# Reading an antibody interface with a YdhG-like protein, swap by swap

The target was a YdhG-like domain-containing protein from Nocardioides, and the sequence used may represent just one domain. The modelled binding site spread across strands and loops, where aromatic side chains lay alongside several positively charged ones.

Target sequence: MPKFDSIDDYLASLPDDQRAVVEQIERRVLAVAPDATRVIRYDMPTWQVDGSSLVHAAAWKKHVSLYPVPAAGDADLDRDLAPYAGAKGTLKFSYAEVDYDLIERAVRRLARTRT

The binder was an antibody Fv, made of paired heavy-chain and light-chain variable domains.

Starting design: VH: EVQLVESGGGLVQPGGSLRLSCAASGFTFKDYAMNWVRQAPGKGLEWVGEIEDEDNDGTTHYAESVKGRFTISRDDSKNSLYLQMNSLKTEDTAVYYCAREVFADHARPFAILGFDPWGQGTTVTVSS VL: DIVMTQTPLSLSVTPGQPASISCKSSQSLLNSYGFTPLNWVLQKPGQSPQRLIYEVSNRASGVPDRFSGSGSGTDFTLKISRVEAEDVGVYYCMQSGEGTTFGQGTKLEIK

This is the structural model for those sequences.
Amino acid sequence: MPKFDSIDDYLASLPDDQRAVVEQIERRVLAVAPDATRVIRYDMPTWQVDGSSLVHAAAWKKHVSLYPVPAAGDADLDRDLAPYAGAKGTLKFSYAEVDYDLIERAVRRLARTRT
Amino acid sequence: EVQLVESGGGLVQPGGSLRLSCAASGFTFKDYAMNWVRQAPGKGLEWVGEIEDEDNDGTTHYAESVKGRFTISRDDSKNSLYLQMNSLKTEDTAVYYCAREVFADHARPFAILGFDPWGQGTTVTVSS
Amino acid sequence: DIVMTQTPLSLSVTPGQPASISCKSSQSLLNSYGFTPLNWVLQKPGQSPQRLIYEVSNRASGVPDRFSGSGSGTDFTLKISRVEAEDVGVYYCMQSGEGTTFGQGTKLEIK
């Protein structure tokens, strides 16, 4: 059985401070893709456009992660993402360092590089 | 060199408990999800469960056949993976392998590229 | 759960001849990021399983080029162009896209 039936169920499972972070991330995702479908994949919040996943996000004990890292090719964005992008293909932000404007830029890149 | 060594197998009666260990070396253990896979005598491979890496809070997932009876844990300071098996059944008789998950850059968790390496296995026999 | 079905379950091959193993999944393994997490695992007699092919068609390190994987969606094939004595063992397909599930295994023997 899936751990969560919906993004709302996922959010309800979180401590208040972590929930607020994921809600802010969703606002930035929907600013980029207002018609995105809200689903759960891989036990985490997932926003889909035209039936395919645009981005996933999960709150962990010490950080929040976004998946995947946007495709390289925007020099300013690539530089700004580098401190948060690991070899594992994730963007990882400690809760003290969440940069919602940078997240929105990353999501715009993901949306623009969809085929 | 990357190695995984299982231990703790043995003979146990139905309803009993057993704890397996897997000692890891040669890689940064805390960065990898780890899996248990079992093989009953003369049978195929069956996934038992996984425990995710430190960045994913060591989140666990289990095959339906073992949910509620088995618990996977890890101690990253000791490079060790564990499987606590409770309420054992004769159907749990198997060789138990630990295995390291391989993943694609830029696509975790979406592209797990199989398991490498596998341990040598430890035998659990559940018999009256 | 994604069910993986292998055929045949047993295969007896004259050395030097080709072998082919089919694996079918109960649903498409292609994900929305373009990856197909379908792998092949070999277990030689008396040994632990070893990684053979990952993501449909990529050979693991040290795997000879007589092994090739192909397929898409729900239908996958492992081929050995010329079977050698060292190829005996049980071959499993394995999906790792939604949980992890294995096929039943195909035992390869030399006749």

Nothing was measured in a lab: both the structures and the effects of the swaps were predicted by computer. Residues are numbered sequentially along each chain, without an antibody numbering scheme. Each trial was built on and compared with the best design so far, called the reference.

## Trial 1: heavy-chain A107R

Heavy-chain A107, in the CDR-H3 loop, only grazed target G89. The A107R variant was predicted to bind about as well, so the reference stayed. Arginine rested against target A71, while heavy-chain framework residue H61 lost its hydrogen bond to target D43. The gain and loss may have offset each other.

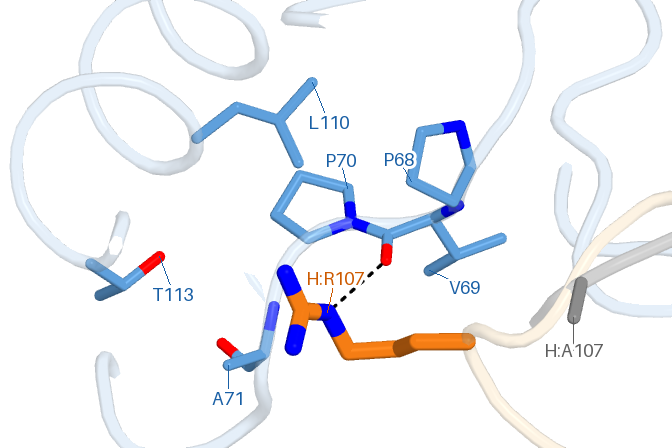
Heavy-chain A107R near target P70 and A71, with the old binder laid onto the new pose, the old side chain gray, the new one orange and target residues blue. Here and below, any dashes link polar atoms that lie close in one sampled model; only those that persist from model to model count as bonds in the text.

## Trial 2: heavy-chain N56E

In CDR-H2, heavy-chain N56 lay against target W60 and hydrogen-bonded to target Y67. Modelling N56E suggested better binding, and this variant became the reference. Glutamate kept the same partners, so the contacts alone did not explain the gain. Its longer reach and charged tip may have made it a better acceptor for the tyrosine hydroxyl.

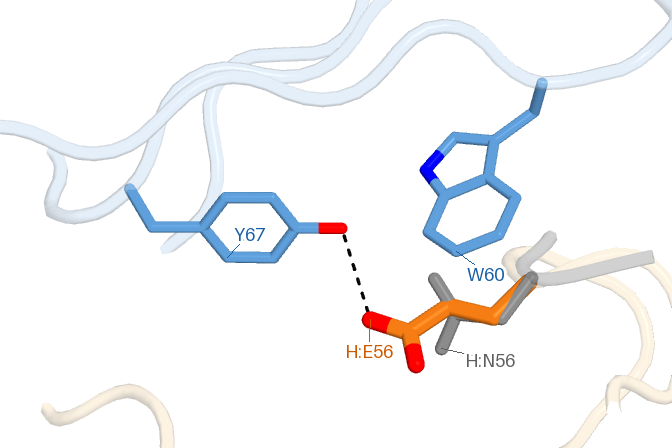
Heavy-chain N56E with target W60 and Y67.

## Trial 3: heavy-chain P109E

Heavy-chain P109, in CDR-H3, nestled against target Y67 and P68. In the prediction, P109E seemed to hurt binding, and proline stayed. Glutamate retained those contacts and added target G89, but heavy-chain D31 lost its backbone hydrogen bond to target K88. Proline restricts the backbone, and that shaping of the loop may have mattered more than extra contact.

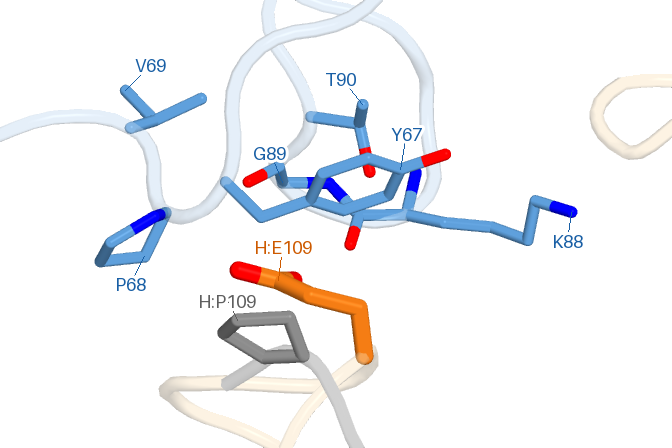
Heavy-chain P109E with target Y67, P68 and G89.

## Trial 4: heavy-chain P109Y

The same heavy-chain proline, seated on target Y67 and P68, was next swapped for tyrosine. The computed verdict was destabilizing for binding, and the swap was dropped. Tyrosine found no consistent contact with the target, suggesting that its large ring could not settle where the compact proline had.

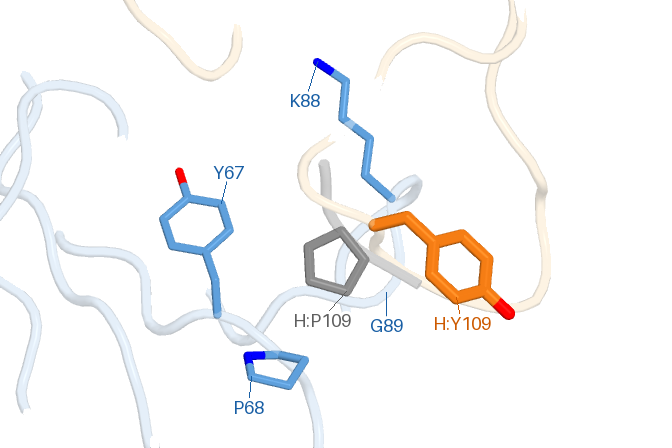
Heavy-chain P109Y beside target Y67 and P68.

## Trial 5: heavy-chain A107S

In the current reference, heavy-chain A107 brushed target V69 and G89. The A107S variant was expected to bind about equally well, which left the reference unchanged. Serine made only glancing contact with target K88 and G89. Its hydroxyl apparently found no useful partner at this edge of the interface.

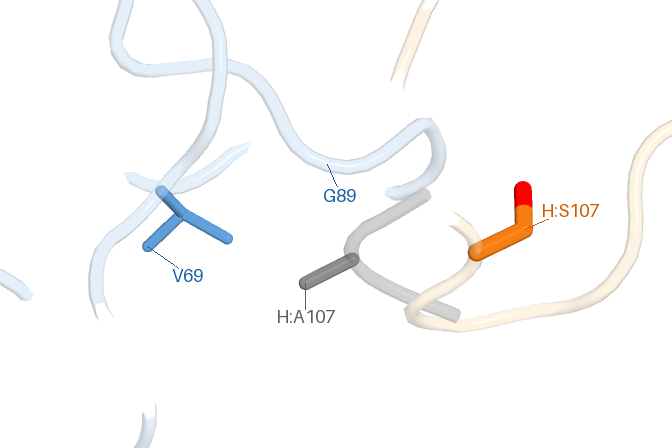
Heavy-chain A107S with target V69 and G89.

## Trial 6: heavy-chain E56Y + light-chain S32Y + light-chain Y33I

Heavy-chain E56Y replaced the glutamate contacting target W60 and Y67. In CDR-L1, light-chain S32Y replaced a serine that touched target S53 and hydrogen-bonded to its backbone. Light-chain Y33I replaced a tyrosine that lay against target H56 and P68 and hydrogen-bonded to that histidine. Modelling the combination suggested poorer binding, and none of it was kept.

Heavy-chain Y56 leaned on target W60 and Y67 without the hydrogen bond. Light-chain Y32 touched target S53 and H56 and took over the bond to the histidine, while light-chain I33 had no stable partner. Heavy-chain P109 also lost contact with target P68. The missing polar contacts may have contributed, but no single swap could be blamed.

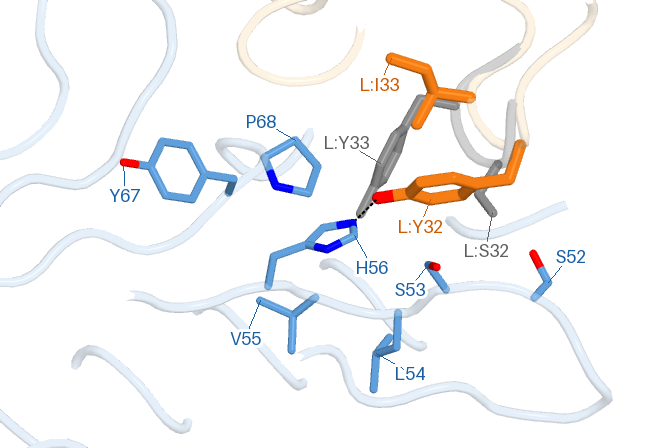
Light-chain S32Y + Y33I with target S53, H56 and P68.

## Trial 7: heavy-chain F110S

Heavy-chain F110, in CDR-H3, sat among target Y42, M44, H56 and Y67. In the model, F110S appeared to hurt binding badly, so phenylalanine remained. Serine reached only target Y42, to which it hydrogen-bonded, and heavy-chain P109 traded target P68 for M44. A small polar group probably could not replace a ring filling this largely aromatic patch.

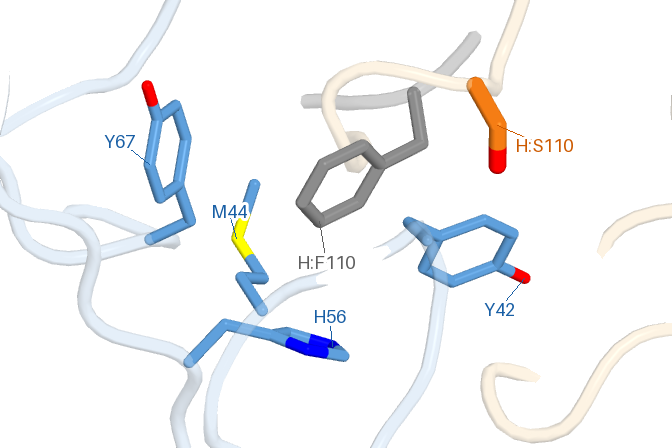
Heavy-chain F110S among target Y42, M44, H56 and Y67.

## Trial 8: heavy-chain F110L

Heavy-chain F110L put leucine in place of the same ring between target Y42, M44, H56 and Y67. The change was predicted to destabilize binding and was set aside. Leucine held on to target Y42 and H56 but missed M44 and Y67. Hydrophobicity alone seemed insufficient without phenylalanine's broad, flat face.

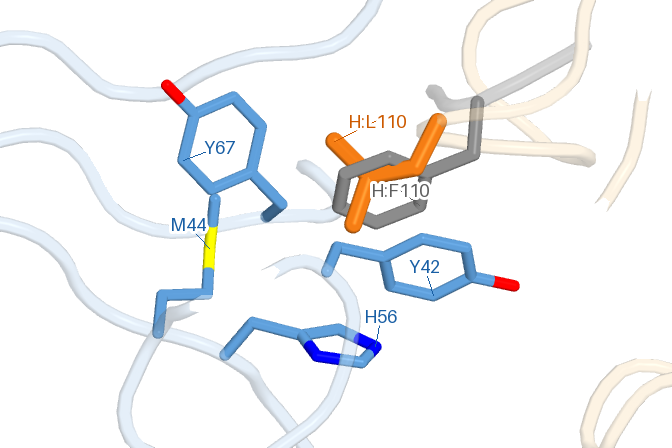
Heavy-chain F110L among target Y42, M44, H56 and Y67.

## Trial 9: heavy-chain D55I

Heavy-chain D55, in CDR-H2, lay against target K92 in a salt bridge and made a backbone hydrogen bond to target H63. The D55I variant was predicted to bind far worse and was discarded. It could not be placed reliably on the target, so its contacts were unknown. Losing the charge pair was a plausible cause, since isoleucine cannot balance a lysine's charge.

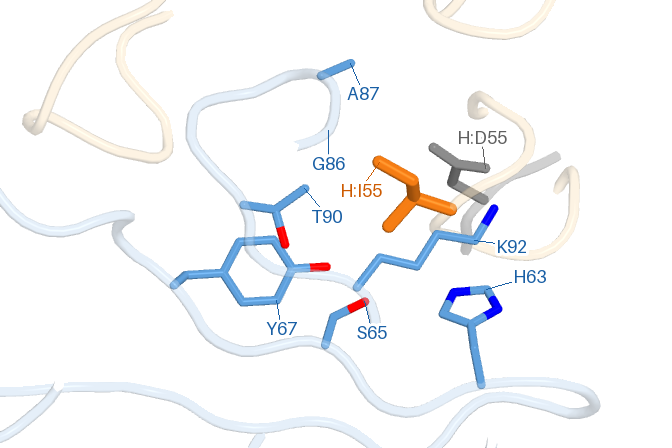
Heavy-chain D55I near target H63 and K92.

## Trial 10: heavy-chain E56D

Heavy-chain E56D shortened the side chain that touched target W60 and hydrogen-bonded to target Y67. The calculation suggested far poorer binding, and glutamate stayed. No trustworthy arrangement of the complex emerged. Because aspartate carries the same charge, reach probably mattered. Asparagine is equally short but had held the hydrogen bond, perhaps because a neutral group is easier to accommodate than a poorly placed charge.

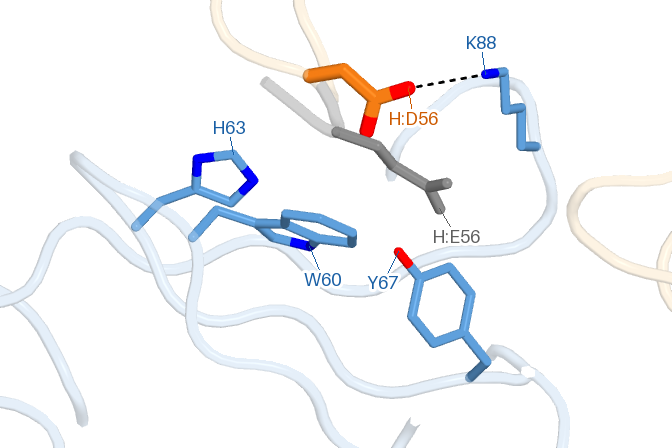
Heavy-chain E56D near target W60 and Y67.

## Trial 11: light-chain S32E

Light-chain S32 touched target S53 and hydrogen-bonded to its backbone. In the prediction, S32E seemed to help binding, and it joined the reference. Glutamate preserved those interactions and also bonded to the side chain of target S53. That fuller engagement, perhaps aided by the positive charge of nearby target R41, could account for the gain.

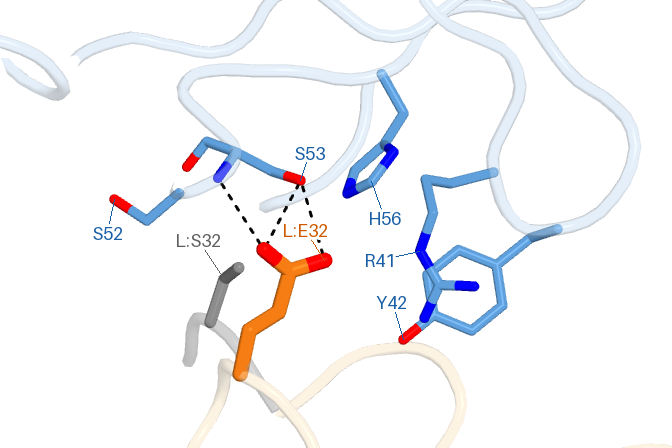
Light-chain S32E with target R41, S52 and S53.

## Trial 12: heavy-chain D31Y

Heavy-chain D31, in CDR-H1, made only faint contact with target K88 in this reference. The computed verdict on D31Y was weaker binding, so aspartate was retained. Tyrosine likewise just skimmed the lysine, and light-chain E32 no longer sat snugly against target S53. These contacts explained little, though removing a negative charge near a lysine may have cost some attraction.

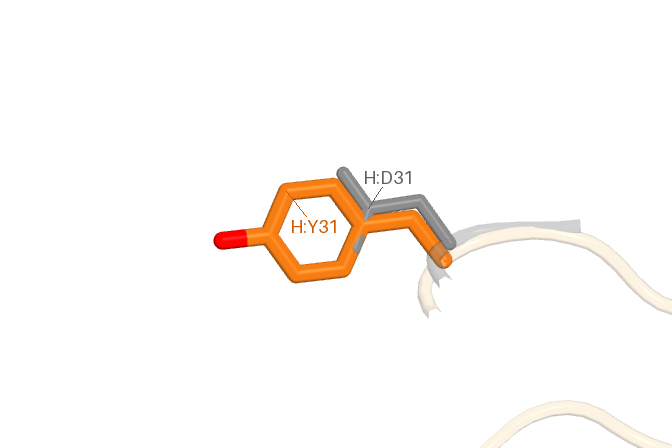
Heavy-chain D31Y, with no target residue close enough to be drawn.

## Trial 13: heavy-chain D55T + D57Y + H106F

Heavy-chain D55 paired with target K92 and bonded through its backbone to target H63. Heavy-chain D57 rested on target W60 and K61, hydrogen-bonding to the latter's backbone, and heavy-chain H106 skimmed the target loop from G86 to G89. The D55T + D57Y + H106F variant was expected to bind far worse and was not carried forward.

Its position on the target was too uncertain to read contacts from. Removing acids beside target lysines was a likely cause, consistent with heavy-chain D55I, but the swaps' effects could not be separated.

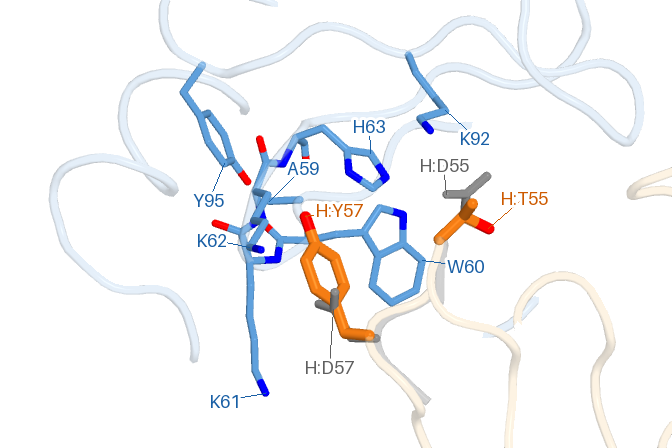
Heavy-chain D55T + D57Y near target W60, K61, H63 and K92, with the variant laid onto the earlier design's pose.

## Trial 14: heavy-chain E52N + H106D + A107R

Heavy-chain E52, in CDR-H2, and heavy-chain A107 had no persistent target contact in the reference, while heavy-chain H106 brushed target G86 through G89. Modelling E52N + H106D + A107R suggested better binding, and the combination became the reference.

Heavy-chain R107 lay against target V69 and hydrogen-bonded to the backbone of target P70. Heavy-chain D106 grazed target K88 and G89, and heavy-chain N52 remained unengaged. The arginine's contacts may have helped, as may an acid near the lysine. However, A107R alone had looked neutral in an earlier background, so the credit belonged to the set.

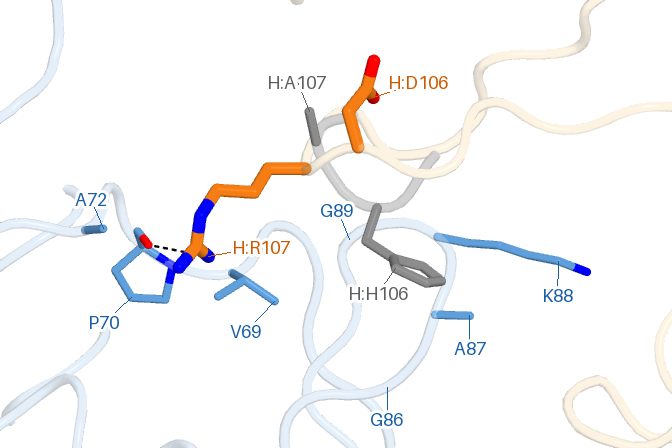
Heavy-chain H106D + A107R with target V69, P70, K88 and G89.

## Trial 15: heavy-chain P109F

Heavy-chain P109 still rested on target Y67 and P68. In the model, P109F seemed to hurt binding, and the reference stood. Phenylalanine touched target H56 and Y67, but neighbouring heavy-chain F110 lost its contact with that tyrosine. Heavy-chain D31 also lost its backbone bond to target K88. The new ring may have crowded its neighbour, again pointing to a need for proline's compact shape.

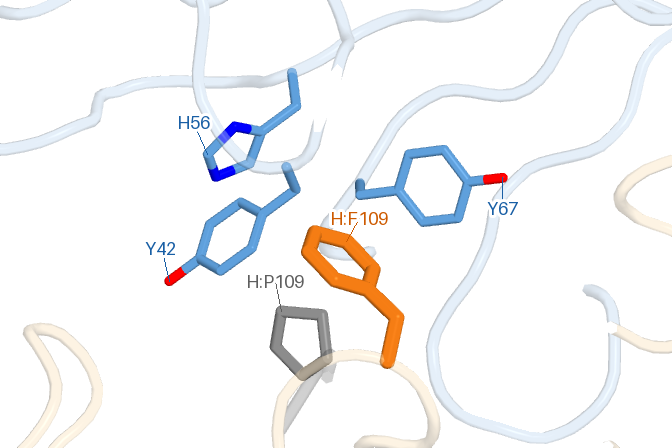
Heavy-chain P109F near target Y42, H56 and Y67, with the old binder laid onto the new pose.

## Trial 16: light-chain E32R

By now, light-chain E32 formed a salt bridge with target R41 in addition to its contacts with target S53. E32R was predicted to be strongly destabilizing for binding and was dropped. Arginine still touched target S53, bonded to its backbone and added a hydrogen bond to target S52. But the salt bridge and the bond to the S53 side chain were gone, and the new positive charge sat near target R114. Attraction had probably given way to repulsion.

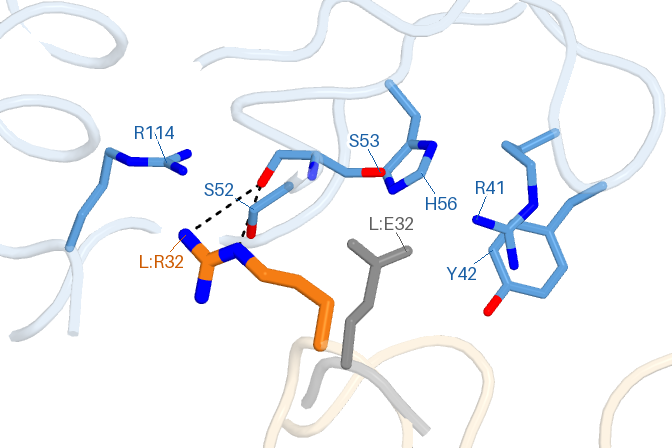
Light-chain E32R with target R41, S52, S53 and R114.

## Trial 17: heavy-chain F110Y

Heavy-chain F110Y added a hydroxyl to the ring lodged among target Y42, M44, H56 and Y67. The variant was predicted to bind worse, so phenylalanine was kept. Tyrosine retained target Y42 and Y67 but lost M44 and H56. Making room for the hydroxyl may have shifted the ring out of its close fit.

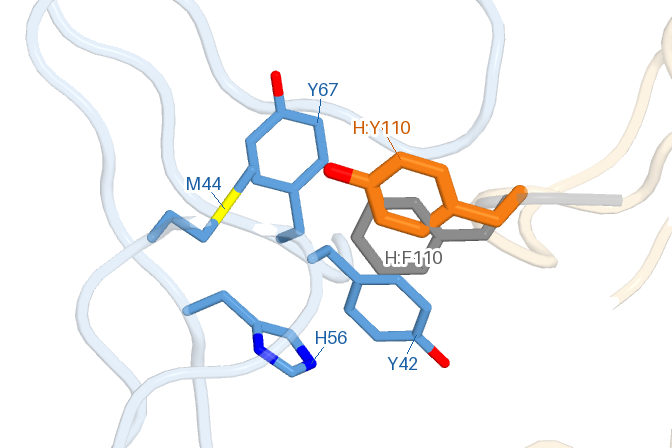
Heavy-chain F110Y among target Y42, M44, H56 and Y67.

## Heavy-chain E52N + N56E + H106D + A107R with light-chain S32E

The best design overall combined these swaps. Its predicted binding was far better than that of the start, and its interface was modelled with confidence.

Final design: VH: EVQLVESGGGLVQPGGSLRLSCAASGFTFKDYAMNWVRQAPGKGLEWVGEINDEDEDGTTHYAESVKGRFTISRDDSKNSLYLQMNSLKTEDTAVYYCAREVFADDRRPFAILGFDPWGQGTTVTVSS VL: DIVMTQTPLSLSVTPGQPASISCKSSQSLLNEYGFTPLNWVLQKPGQSPQRLIYEVSNRASGVPDRFSGSGSGTDFTLKISRVEAEDVGVYYCMQSGEGTTFGQGTKLEIK

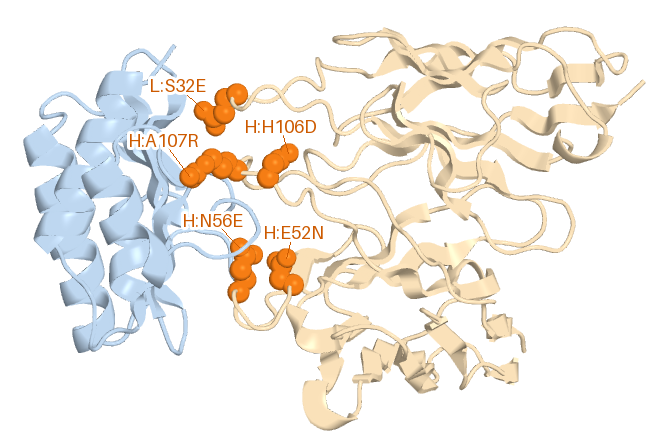
The whole final complex, with the target pale blue, the binder pale orange and side chains that differ from the start as orange spheres.

## What this target wants from a binder

The predictions favored a closely fitted CDR-H3. Phenylalanine at heavy-chain 110 spanned target Y42, M44, H56 and Y67, while proline at heavy-chain 109 sat on target Y67 and P68. Every replacement tried at either position lowered predicted binding, even the conservative ones.

Around that core, the models favored acids facing the target's basic residues: heavy-chain D55 at target K92, light-chain E32 at target R41, and heavy-chain D31 near target K88. Heavy-chain 56 did best as glutamate, apparently for its reach toward target Y67. Heavy-chain D53, salt-bridged to target K88, was never varied. Heavy-chain D57 and light-chain Y33 also made hydrogen bonds but were changed only in combinations, and heavy-chain N52, D106 and R107 were favored only as a group.

The predictions argued most strongly against shrinking heavy-chain F110 to serine, removing the acid at heavy-chain 55, shortening heavy-chain E56 to aspartate, or placing a positive charge at light-chain 32.